Nanobody mutations against a helicase from a Hydrogenedentes bacterium

The target is a helicase from a Hydrogenedentes bacterium; the sequence used here may be only one domain of it.

Target sequence: MPKLDTFTLEIKTGAKPGPEVPHFEINGFPLEFDEREGTTEAGGTIVLKGFPHSFPHSLALTGPEEGKESWEIASILATYECGAMEPYEIRMGAVTLGDDNDLNIWHEPPLPTFDV

The site combines a strand edge, running roughly from Ile90 to Leu97, with the loop that follows it, from Gly98 to Glu108. The strand offers exposed backbone and nonpolar side chains such as Met92 and Val95. The loop is more mixed: Asp100, Asn101 and Asp102 are polar or acidic, Leu103 is greasy, and Trp106 and His107 add aromatic rings.

The binder is a nanobody, numbered sequentially along its chain rather than by an antibody scheme.

Starting binder sequence: QVQLVESGGGSVQAGGSLRLSCAASGRTDDISLTAWFRQAPGKERENVAVINSKGSSIYYAESVKGRFTISRDNAKNTVYLQMNSLKPEDTAVYYCAAAVRKKYLSLYPRGYNYWGQGTQVTVSS

Structure prediction before any mutation:
Amino acid sequence: MPKLDTFTLEIKTGAKPGPEVPHFEINGFPLEFDEREGTTEAGGTIVLKGFPHSFPHSLALTGPEEGKESWEIASILATYECGAMEPYEIRMGAVTLGDDNDLNIWHEPPLPTFDV
Amino acid sequence: QVQLVESGGGSVQAGGSLRLSCAASGRTDDISLTAWFRQAPGKERENVAVINSKGSSIYYAESVKGRFTISRDNAKNTVYLQMNSLKPEDTAVYYCAAAVRKKYLSLYPRGYNYWGQGTQVTVSS
Repeated sequence: MPKLDTFTLEIKTGAKPGPEVPHFEINGFPLEFDEREGTTEAGGTIVLKGFPHSFPHSLALTGPEEGKESWEIASILATYECGAMEPYEIRMGAVTLGDDNDLNIWHEPPLPTFDV
Repeated sequence: QVQLVESGGGSVQAGGSLRLSCAASGRTDDISLTAWFRQAPGKERENVAVINSKGSSIYYAESVKGRFTISRDNAKNTVYLQMNSLKPEDTAVYYCAAAVRKKYLSLYPRGYNYWGQGTQVTVSS
């Protein structure tokens, strides 16, 4: 199980805005971002950076507050740094995230390939 | 306790369309997520789309967004995958999966409790 030292998320919002300040949980515990730039307004891009230094089973993006409209996300690009491994990117597609679900964005590192 | 049966697979030329169905039976009230996964030969099983029981949260993989649509008919306990603009890269066995009482959308096979036996989709160029 890899230790996640750093993650950077680029989230592009589609037609329906998200929470002004997105919230995350790692393994069910609230995670605060150290850096945040941009917006979750319609058509906006927000970039978030965190330093969990933890062994994730999950990294969950919290949906909108109860009773709020769904967040329409056009794409998520996650960059993860685990120990001495090369940073890796995971591109996730489109999500409509309602107030009744969170989204687990954690992906383990790909298996290493030899350098040819 | 939950049985899932896929149907609607087959062969189609590139650019064509297919509609897959996933009929659920048994204790379907507990289902909170239904997803489509696919597995091409020599590749890992990958998520294609996810829908929750209310239809209020939906996910599409980057490779299929804009081409595939997941939907549900609760009266028939059935989830659909409408696949348009099919490409040879979409060739795979497609699996329906269900999770019970799940609070978050899961994009991994291990997040799902029940699985169908799969339906083959073949897209020729």

In its modelled complex, the second binding loop (CDR2) lies along the strand edge. There, binder residues Ile58 and Tyr60 pair backbone to backbone with target Thr96 and Ala94, while Asn52, Ser56 and Ser57 form hydrogen bonds around Asp100 and Asn101. The third loop (CDR3) covers target residues 101 to 107. Both the structures and the binding effects described here come from computation; nothing was measured in a laboratory. Each candidate is compared with the parent sequence, meaning the best design up to that point.

1. The first candidate carried K54D + Y59N, both in CDR2. Lys54 made only slight contact with target Asp100. Tyr59 lay against Met92, Gly93 and Val95, and its side chain hydrogen-bonded to the backbone of Gly93. Predicted binding was far weaker, and the parent sequence stayed in place. The model gave no reliable placement, so new contacts cannot be read. A likely factor is that asparagine lacks tyrosine's large aromatic ring, though K54D may also have contributed.

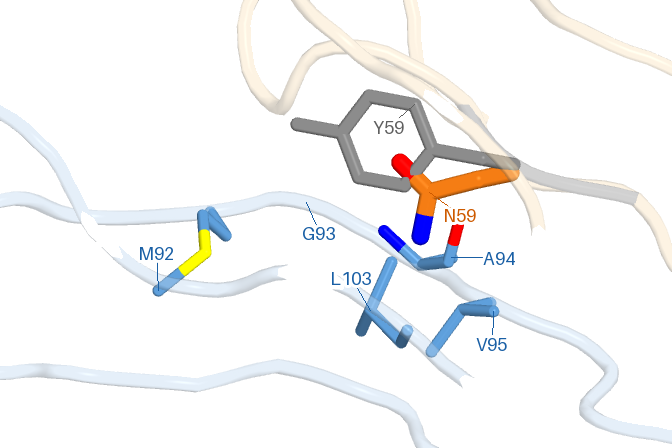
Y59N, laid onto the earlier pose near target Met92, Gly93 and Val95, with the old side chain gray, the new one orange and target residues blue. Dashes in these pictures mark polar contacts in a single prediction; a bond that most other predictions lack is treated as absent in the text.

2. Next came N52F + Y104F. Asn52, in CDR2, hydrogen-bonded to target Asp100 and Asn101; Tyr104, in CDR3, rested against Asp102 and Asn104. This candidate was predicted to bind far worse and was dropped. Its pose was too uncertain to interpret. Phenylalanine's side chain cannot form the hydrogen bonds that asparagine's can, which may explain part of the loss, but the two mutations were not separated.

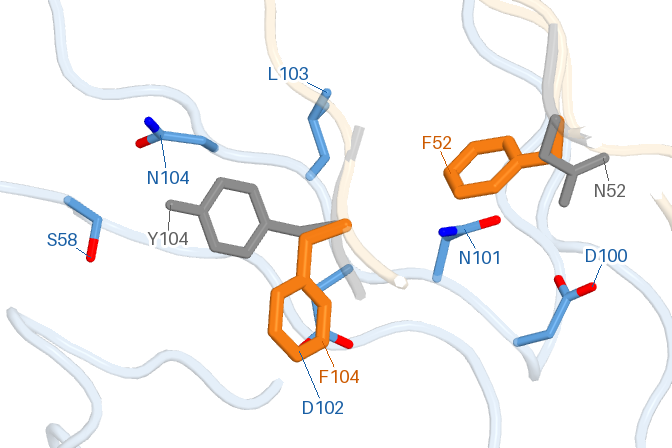
N52F and Y104F, laid onto the earlier pose beside target Asp100, Asn101, Asp102 and Asn104.

3. The third candidate combined Y104P + Y108F in CDR3. Tyr104 still touched Asp102 and Asn104, while Tyr108 stacked against target His107 and hydrogen-bonded to it and to the backbone of Trp106. Predicted binding was stronger, so both mutations were carried forward. Pro104 now touched Leu103 as well as Asp102 and Asn104. Phe108 kept its contact with His107 but lost the hydrogen bonds, and backbone bonds from Ser56 to Ser70 and between Lys103 and Asp102 also disappeared. The added nonpolar contact may have helped, but the gain belongs to the pair.

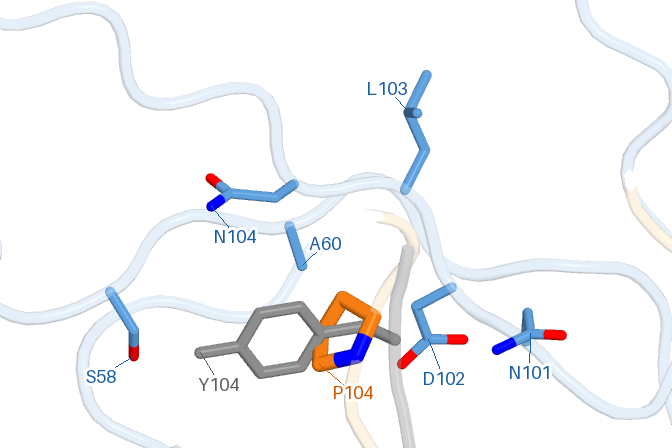
Y104P beside target Asp102, Leu103 and Asn104.

4. N52L + K103L followed. Asn52 kept its hydrogen bonds to Asp100 and Asn101, and the backbone of Lys103 bonded to Asn101. The result was a far weaker predicted interaction, leaving the parent sequence unchanged. Leu52 still touched Asp100 and Asn101, but without hydrogen bonds, and Leu103 kept only a marginal contact with Asn101. Ser57 and Leu105 also lost their contacts with Asn101, although the backbone of Ser56 gained a bond to Asp100. A nonpolar side chain at 52 probably suits these polar neighbors poorly.

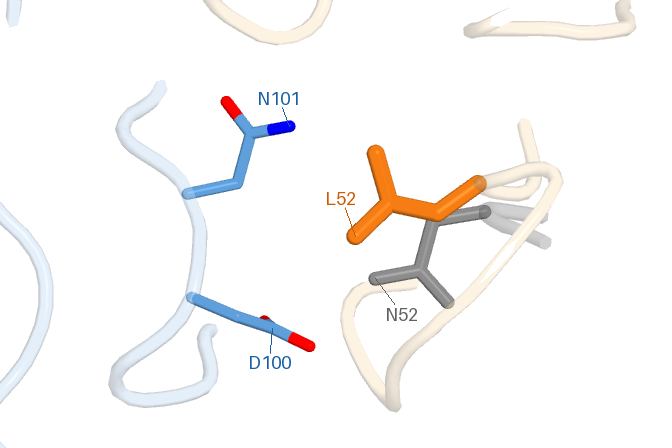
N52L next to target Asp100 and Asn101.

5. L105F was tested alone. Leu105, near the tip of CDR3, sat against target Asn101 and Leu103 and paired through its backbone with Asp102 and Asn104. The candidate was predicted to bind far worse, so leucine stayed. Phe105 kept the side-chain contacts and the Asp102 pairing but lost the backbone bond with Asn104. That single difference seems too small to explain so large a drop.

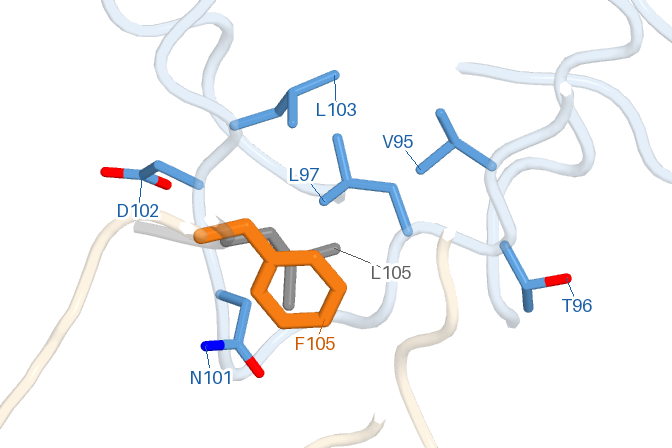
L105F near target Asn101, Asp102 and Leu103.

6. S57V + F108Y + P109E spanned both loops. Ser57 hydrogen-bonded to the backbone of Gly98 and to Asp100 and Asn101; Phe108 lay on His107; Pro109 had no lasting contact with the target. Predicted binding fell sharply, and none of the three was kept. No dependable pose emerged. Valine cannot replace serine's side-chain hydrogen bonds, a plausible contributor, but the trial does not isolate it.

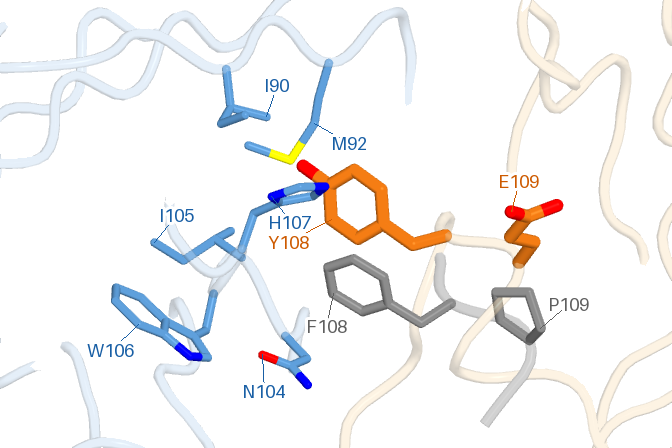
F108Y and P109E near target Met92, Trp106 and His107.

7. This candidate carried N52L + K54R + I58V in CDR2. Asn52 bonded to Asp100 and Asn101, Lys54 only grazed Asp100, and Ile58 paired through its backbone with Thr96. The prediction was again much worse, so the parent sequence held. The new contacts could not be trusted. The loss of asparagine's polar group is one possible cause, consistent with the earlier N52L combination.

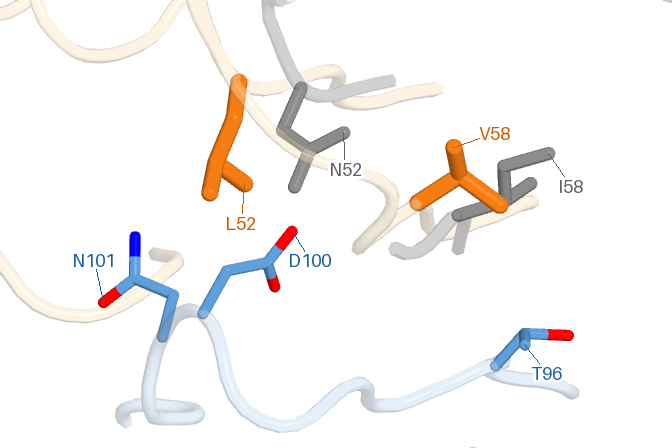
N52L and I58V near target Thr96, Asp100 and Asn101.

8. L105T + L107V changed two CDR3 leucines. Leu105 touched Asn101 and Leu103 and made backbone bonds with Asp102 and Asn104; Leu107 rested on Met92 and His107. Together the mutations gave a far weaker predicted interaction and were discarded. With no trustworthy pose, the inference is modest: both replacements are smaller, and threonine is also more polar, so nonpolar contact was probably reduced.

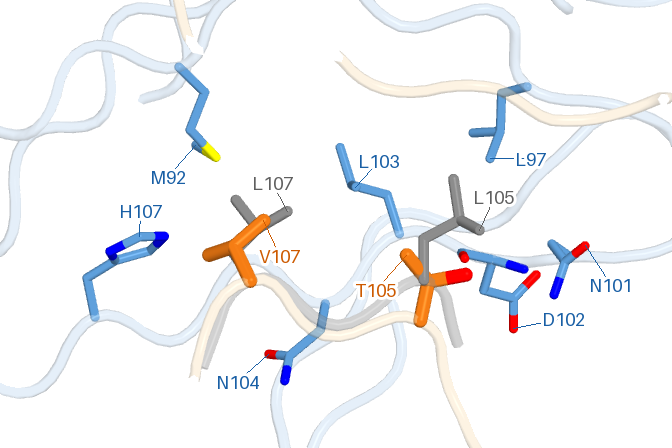
L105T and L107V, laid onto the earlier pose by target Met92, Asn101, Leu103 and His107.

9. L105V isolated a smaller change at the same position, where leucine held Asn101 and Leu103 and paired with Asp102 and Asn104. The candidate was predicted to bind worse, though the drop was less severe than for many others, and leucine remained. Val105 preserved all of those listed contacts. Asn52 gained contact with Asn101 and the backbones of Ser56 and Gly98 paired, while Pro104 lost touch with Leu103. Valine's smaller side chain may fill the site less well.

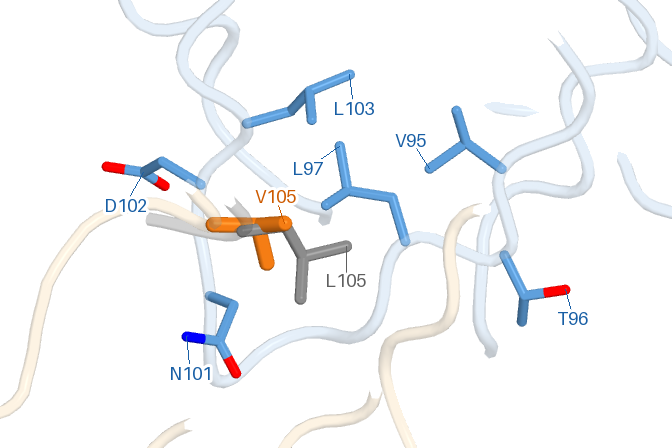
L105V beside target Asn101, Asp102 and Leu103.

10. S56A + L105R + F108M came next. Ser56 hydrogen-bonded to Asp100, Leu105 occupied the Asn101 and Leu103 contact, and Phe108 lay against His107. Predicted binding was far weaker, and the parent sequence was retained. The pose was unreliable. Arginine brings a positive charge to a spot where leucine touched nonpolar Leu103, a possible problem, but the other two mutations may matter equally.

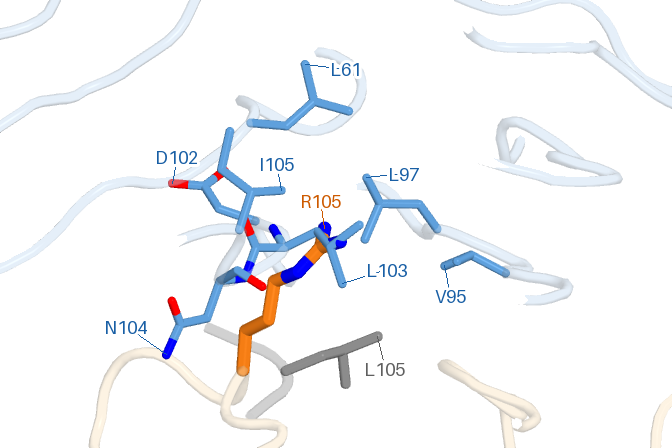
L105R, laid onto the earlier pose near target Asp102, Leu103 and Asn104.

11. In Y59W + L105Q + L107P, three contact residues changed. Tyr59 met Met92, Gly93 and Val95 and bonded to the Gly93 backbone; Leu105 met Asn101 and Leu103; Leu107 met Met92 and His107. This combination was predicted to bind much worse and went no further. Its interface could not be resolved with confidence. Glutamine's polarity is a poor match for leucine's nonpolar role, but the individual effects remain unknown.

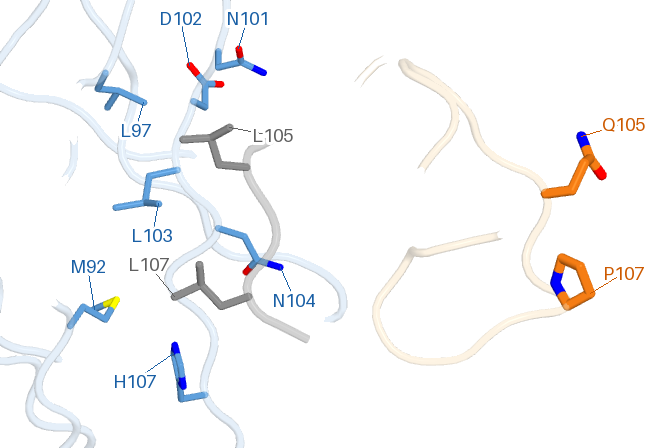
L105Q and L107P, laid onto the earlier pose near target Met92, Leu103 and His107.

12. N52Q + I58S + F108K altered Asn52, which bonded to Asp100 and Asn101; Ile58, which paired through its backbone with Thr96; and Phe108, which covered His107. The predicted interaction weakened greatly, so all three were rejected. No firm contacts could be assigned. Replacing an aromatic ring with a charged lysine beside His107 may have cost packing, though the other changes confound that reading.

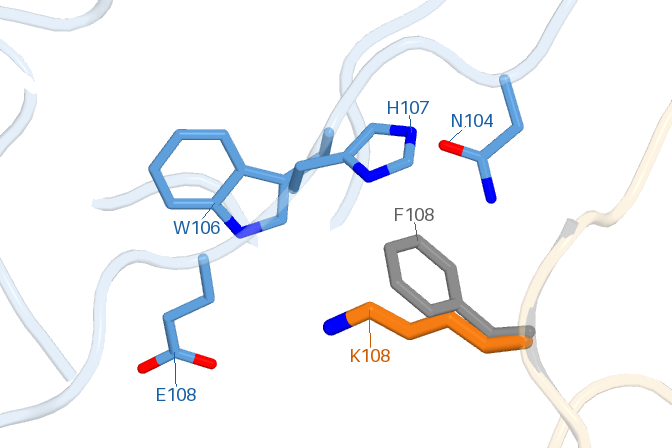
F108K, laid onto the earlier pose beside target Trp106, His107 and Glu108.

13. L33F + I58T + Y59W mixed CDR1 and CDR2. Leu33 had a minor contact with Asn101, Ile58 supplied backbone pairing to Thr96, and Tyr59 combined contacts to Met92, Gly93 and Val95 with a hydrogen bond to the Gly93 backbone. The outcome was a much poorer prediction, and the parent sequence survived. The placement was too doubtful to describe. Tryptophan is bulkier than tyrosine and may fit less easily, but this remains unisolated.

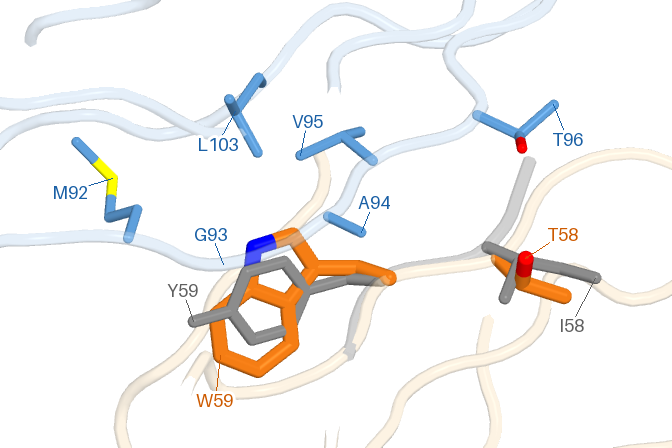
Y59W and I58T, laid onto the earlier pose near target Gly93, Val95 and Thr96.

14. Y59F removed only the hydroxyl group from Tyr59, the residue that touched Met92, Gly93 and Val95 and bonded to the Gly93 backbone. Predicted binding was weaker, so tyrosine stayed. Phe59 still lay against Gly93 and Val95, but the hydrogen bond and the Met92 contact were gone. Because this mutation stood alone, it suggests that the hydroxyl contributes something the ring cannot supply by itself.

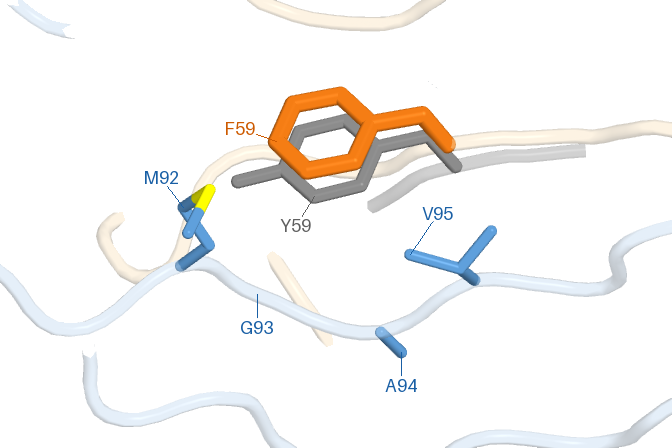
Y59F near target Met92, Gly93 and Val95.

15. L105F returned, now with P109E + Y112F. Leu105 made its familiar contacts with Asn101 and Leu103 and its backbone bonds with Asp102 and Asn104; neither Pro109 nor Tyr112 had a lasting target contact. This time the candidate was predicted to bind better, and all three mutations entered the parent sequence. Phe105 kept every earlier contact and added Val95. Phe108 reached Ile90, and Leu107 reached Leu103, while Ser57, Lys65 and Pro104 each lost a contact. Glu109 and Phe112 still had no lasting contact. The larger nonpolar surface at 105 may help, yet L105F alone had failed, and the contacts do not show how its companions changed the result.

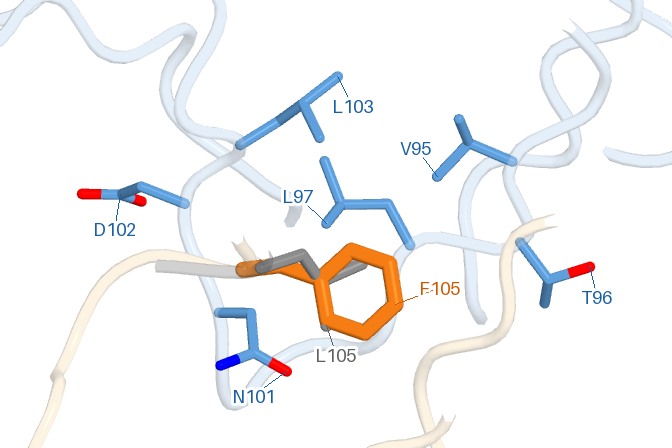
L105F near target Val95, Asn101 and Leu103.

16. S56D + F105D placed two acids in the interface. Ser56 bonded to Asp100 and paired through its backbone with Gly98; Phe105 touched Val95, Asn101 and Leu103 and paired with Asp102 and Asn104. Predicted binding was far weaker, leaving the parent sequence intact. No reliable pose was available. Negative charges close to target Asp100 and Asp102 would be expected to repel, although the share due to each mutation is unknown.

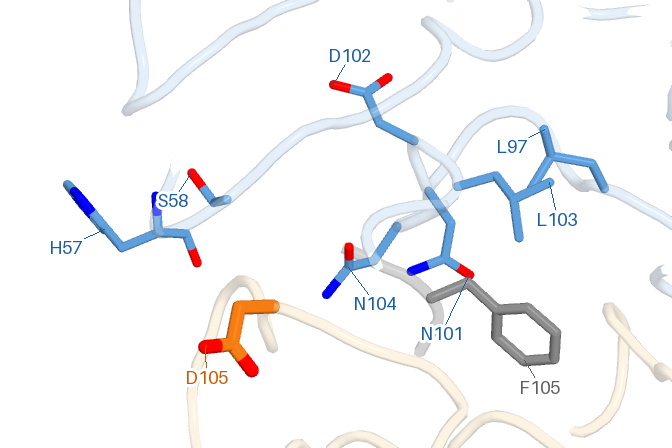
F105D, laid onto the earlier pose near target Asn101, Asp102 and Leu103.

17. N52Q + F105Y made two outwardly conservative changes. Asn52 bonded to Asp100 and Asn101, and Phe105 held Val95, Asn101 and Leu103. The candidate was nevertheless predicted to bind far worse and was set aside. Its contacts could not be established. Glutamine is longer than asparagine, and tyrosine adds a polar group to phenylalanine's ring; either could disturb the fit, but the trial cannot say which did.

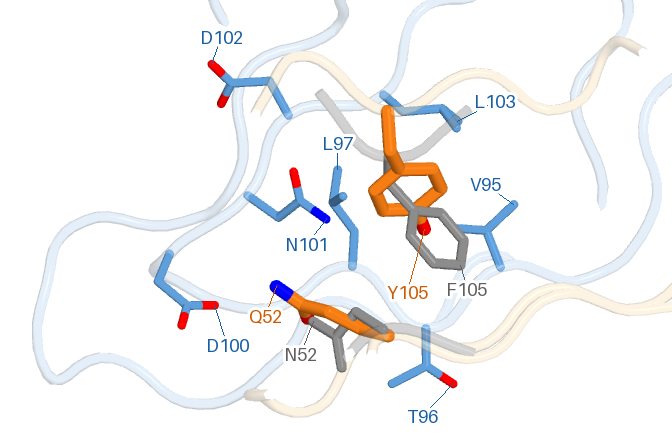
F105Y and N52Q near target Val95, Asp100, Asn101 and Leu103.

18. R110E reversed the charge of a CDR3 residue. Arg110 formed a salt bridge with target Glu108. Predicted binding was stronger, and the mutation was carried forward. Glu110 gave up the salt bridge and hydrogen-bonded to His107 instead. That new bond may contribute, but the exchange does not clearly explain the gain. As a single change, though, R110E can be credited with the predicted improvement.

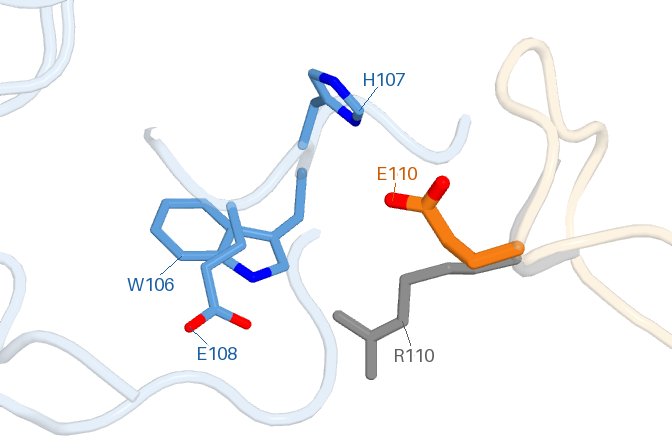
R110E near target Trp106, His107 and Glu108.

The last candidate was the overall best, with a far stronger predicted interaction than the starting binder. It combines Y104P, L105F, Y108F, P109E, R110E and Y112F.

Final binder sequence: QVQLVESGGGSVQAGGSLRLSCAASGRTDDISLTAWFRQAPGKERENVAVINSKGSSIYYAESVKGRFTISRDNAKNTVYLQMNSLKPEDTAVYYCAAAVRKKPFSLFEEGFNYWGQGTQVTVSS

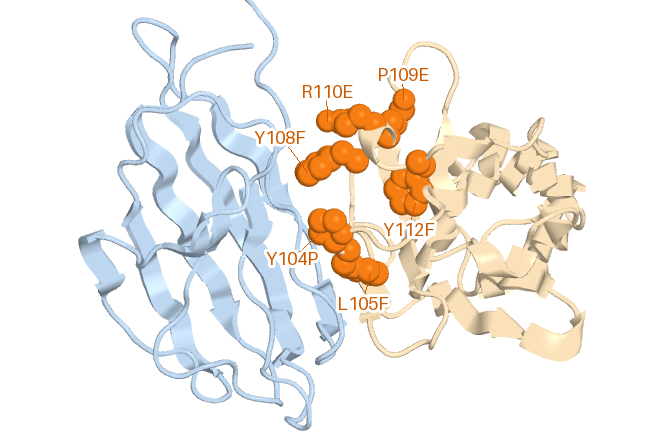
The whole final complex, with the target pale blue, the binder pale orange and side chains that differ from the start shown as orange spheres.

What the predictions favor is a binder that treats the two parts of this site differently. Along the strand edge and the start of the loop, they favor keeping CDR2 largely as it began. Asn52 suits the polar pair Asp100 and Asn101; phenylalanine, leucine and glutamine all appeared in failed combinations. Small, hydrogen-bonding serines at 56 and 57 also look worth keeping, though their replacements were never tested alone. Tyr59 has the clearest support: losing just its hydroxyl weakened the prediction. Ile58 and Tyr60 contribute backbone pairing, so preserving the strand's shape is sensible, even though the failures involving Ile58 do not isolate its role.

In CDR3, the predictions favor nonpolar side chains at 105, 107 and 108, facing Val95, Leu103, Met92 and His107. Position 105 calls for caution: valine alone was worse, and phenylalanine helped only alongside P109E and Y112F. Polar or charged replacements there failed, always in combinations. Proline at 104 and phenylalanine at 108 arrived together and share their credit. Glutamate at 110 is supported on its own, near His107. The main things to avoid are extra acids facing Asp100 and Asp102, lost polar groups at 52 and 59, and the assumption that a mutation will behave the same way in a different sequence.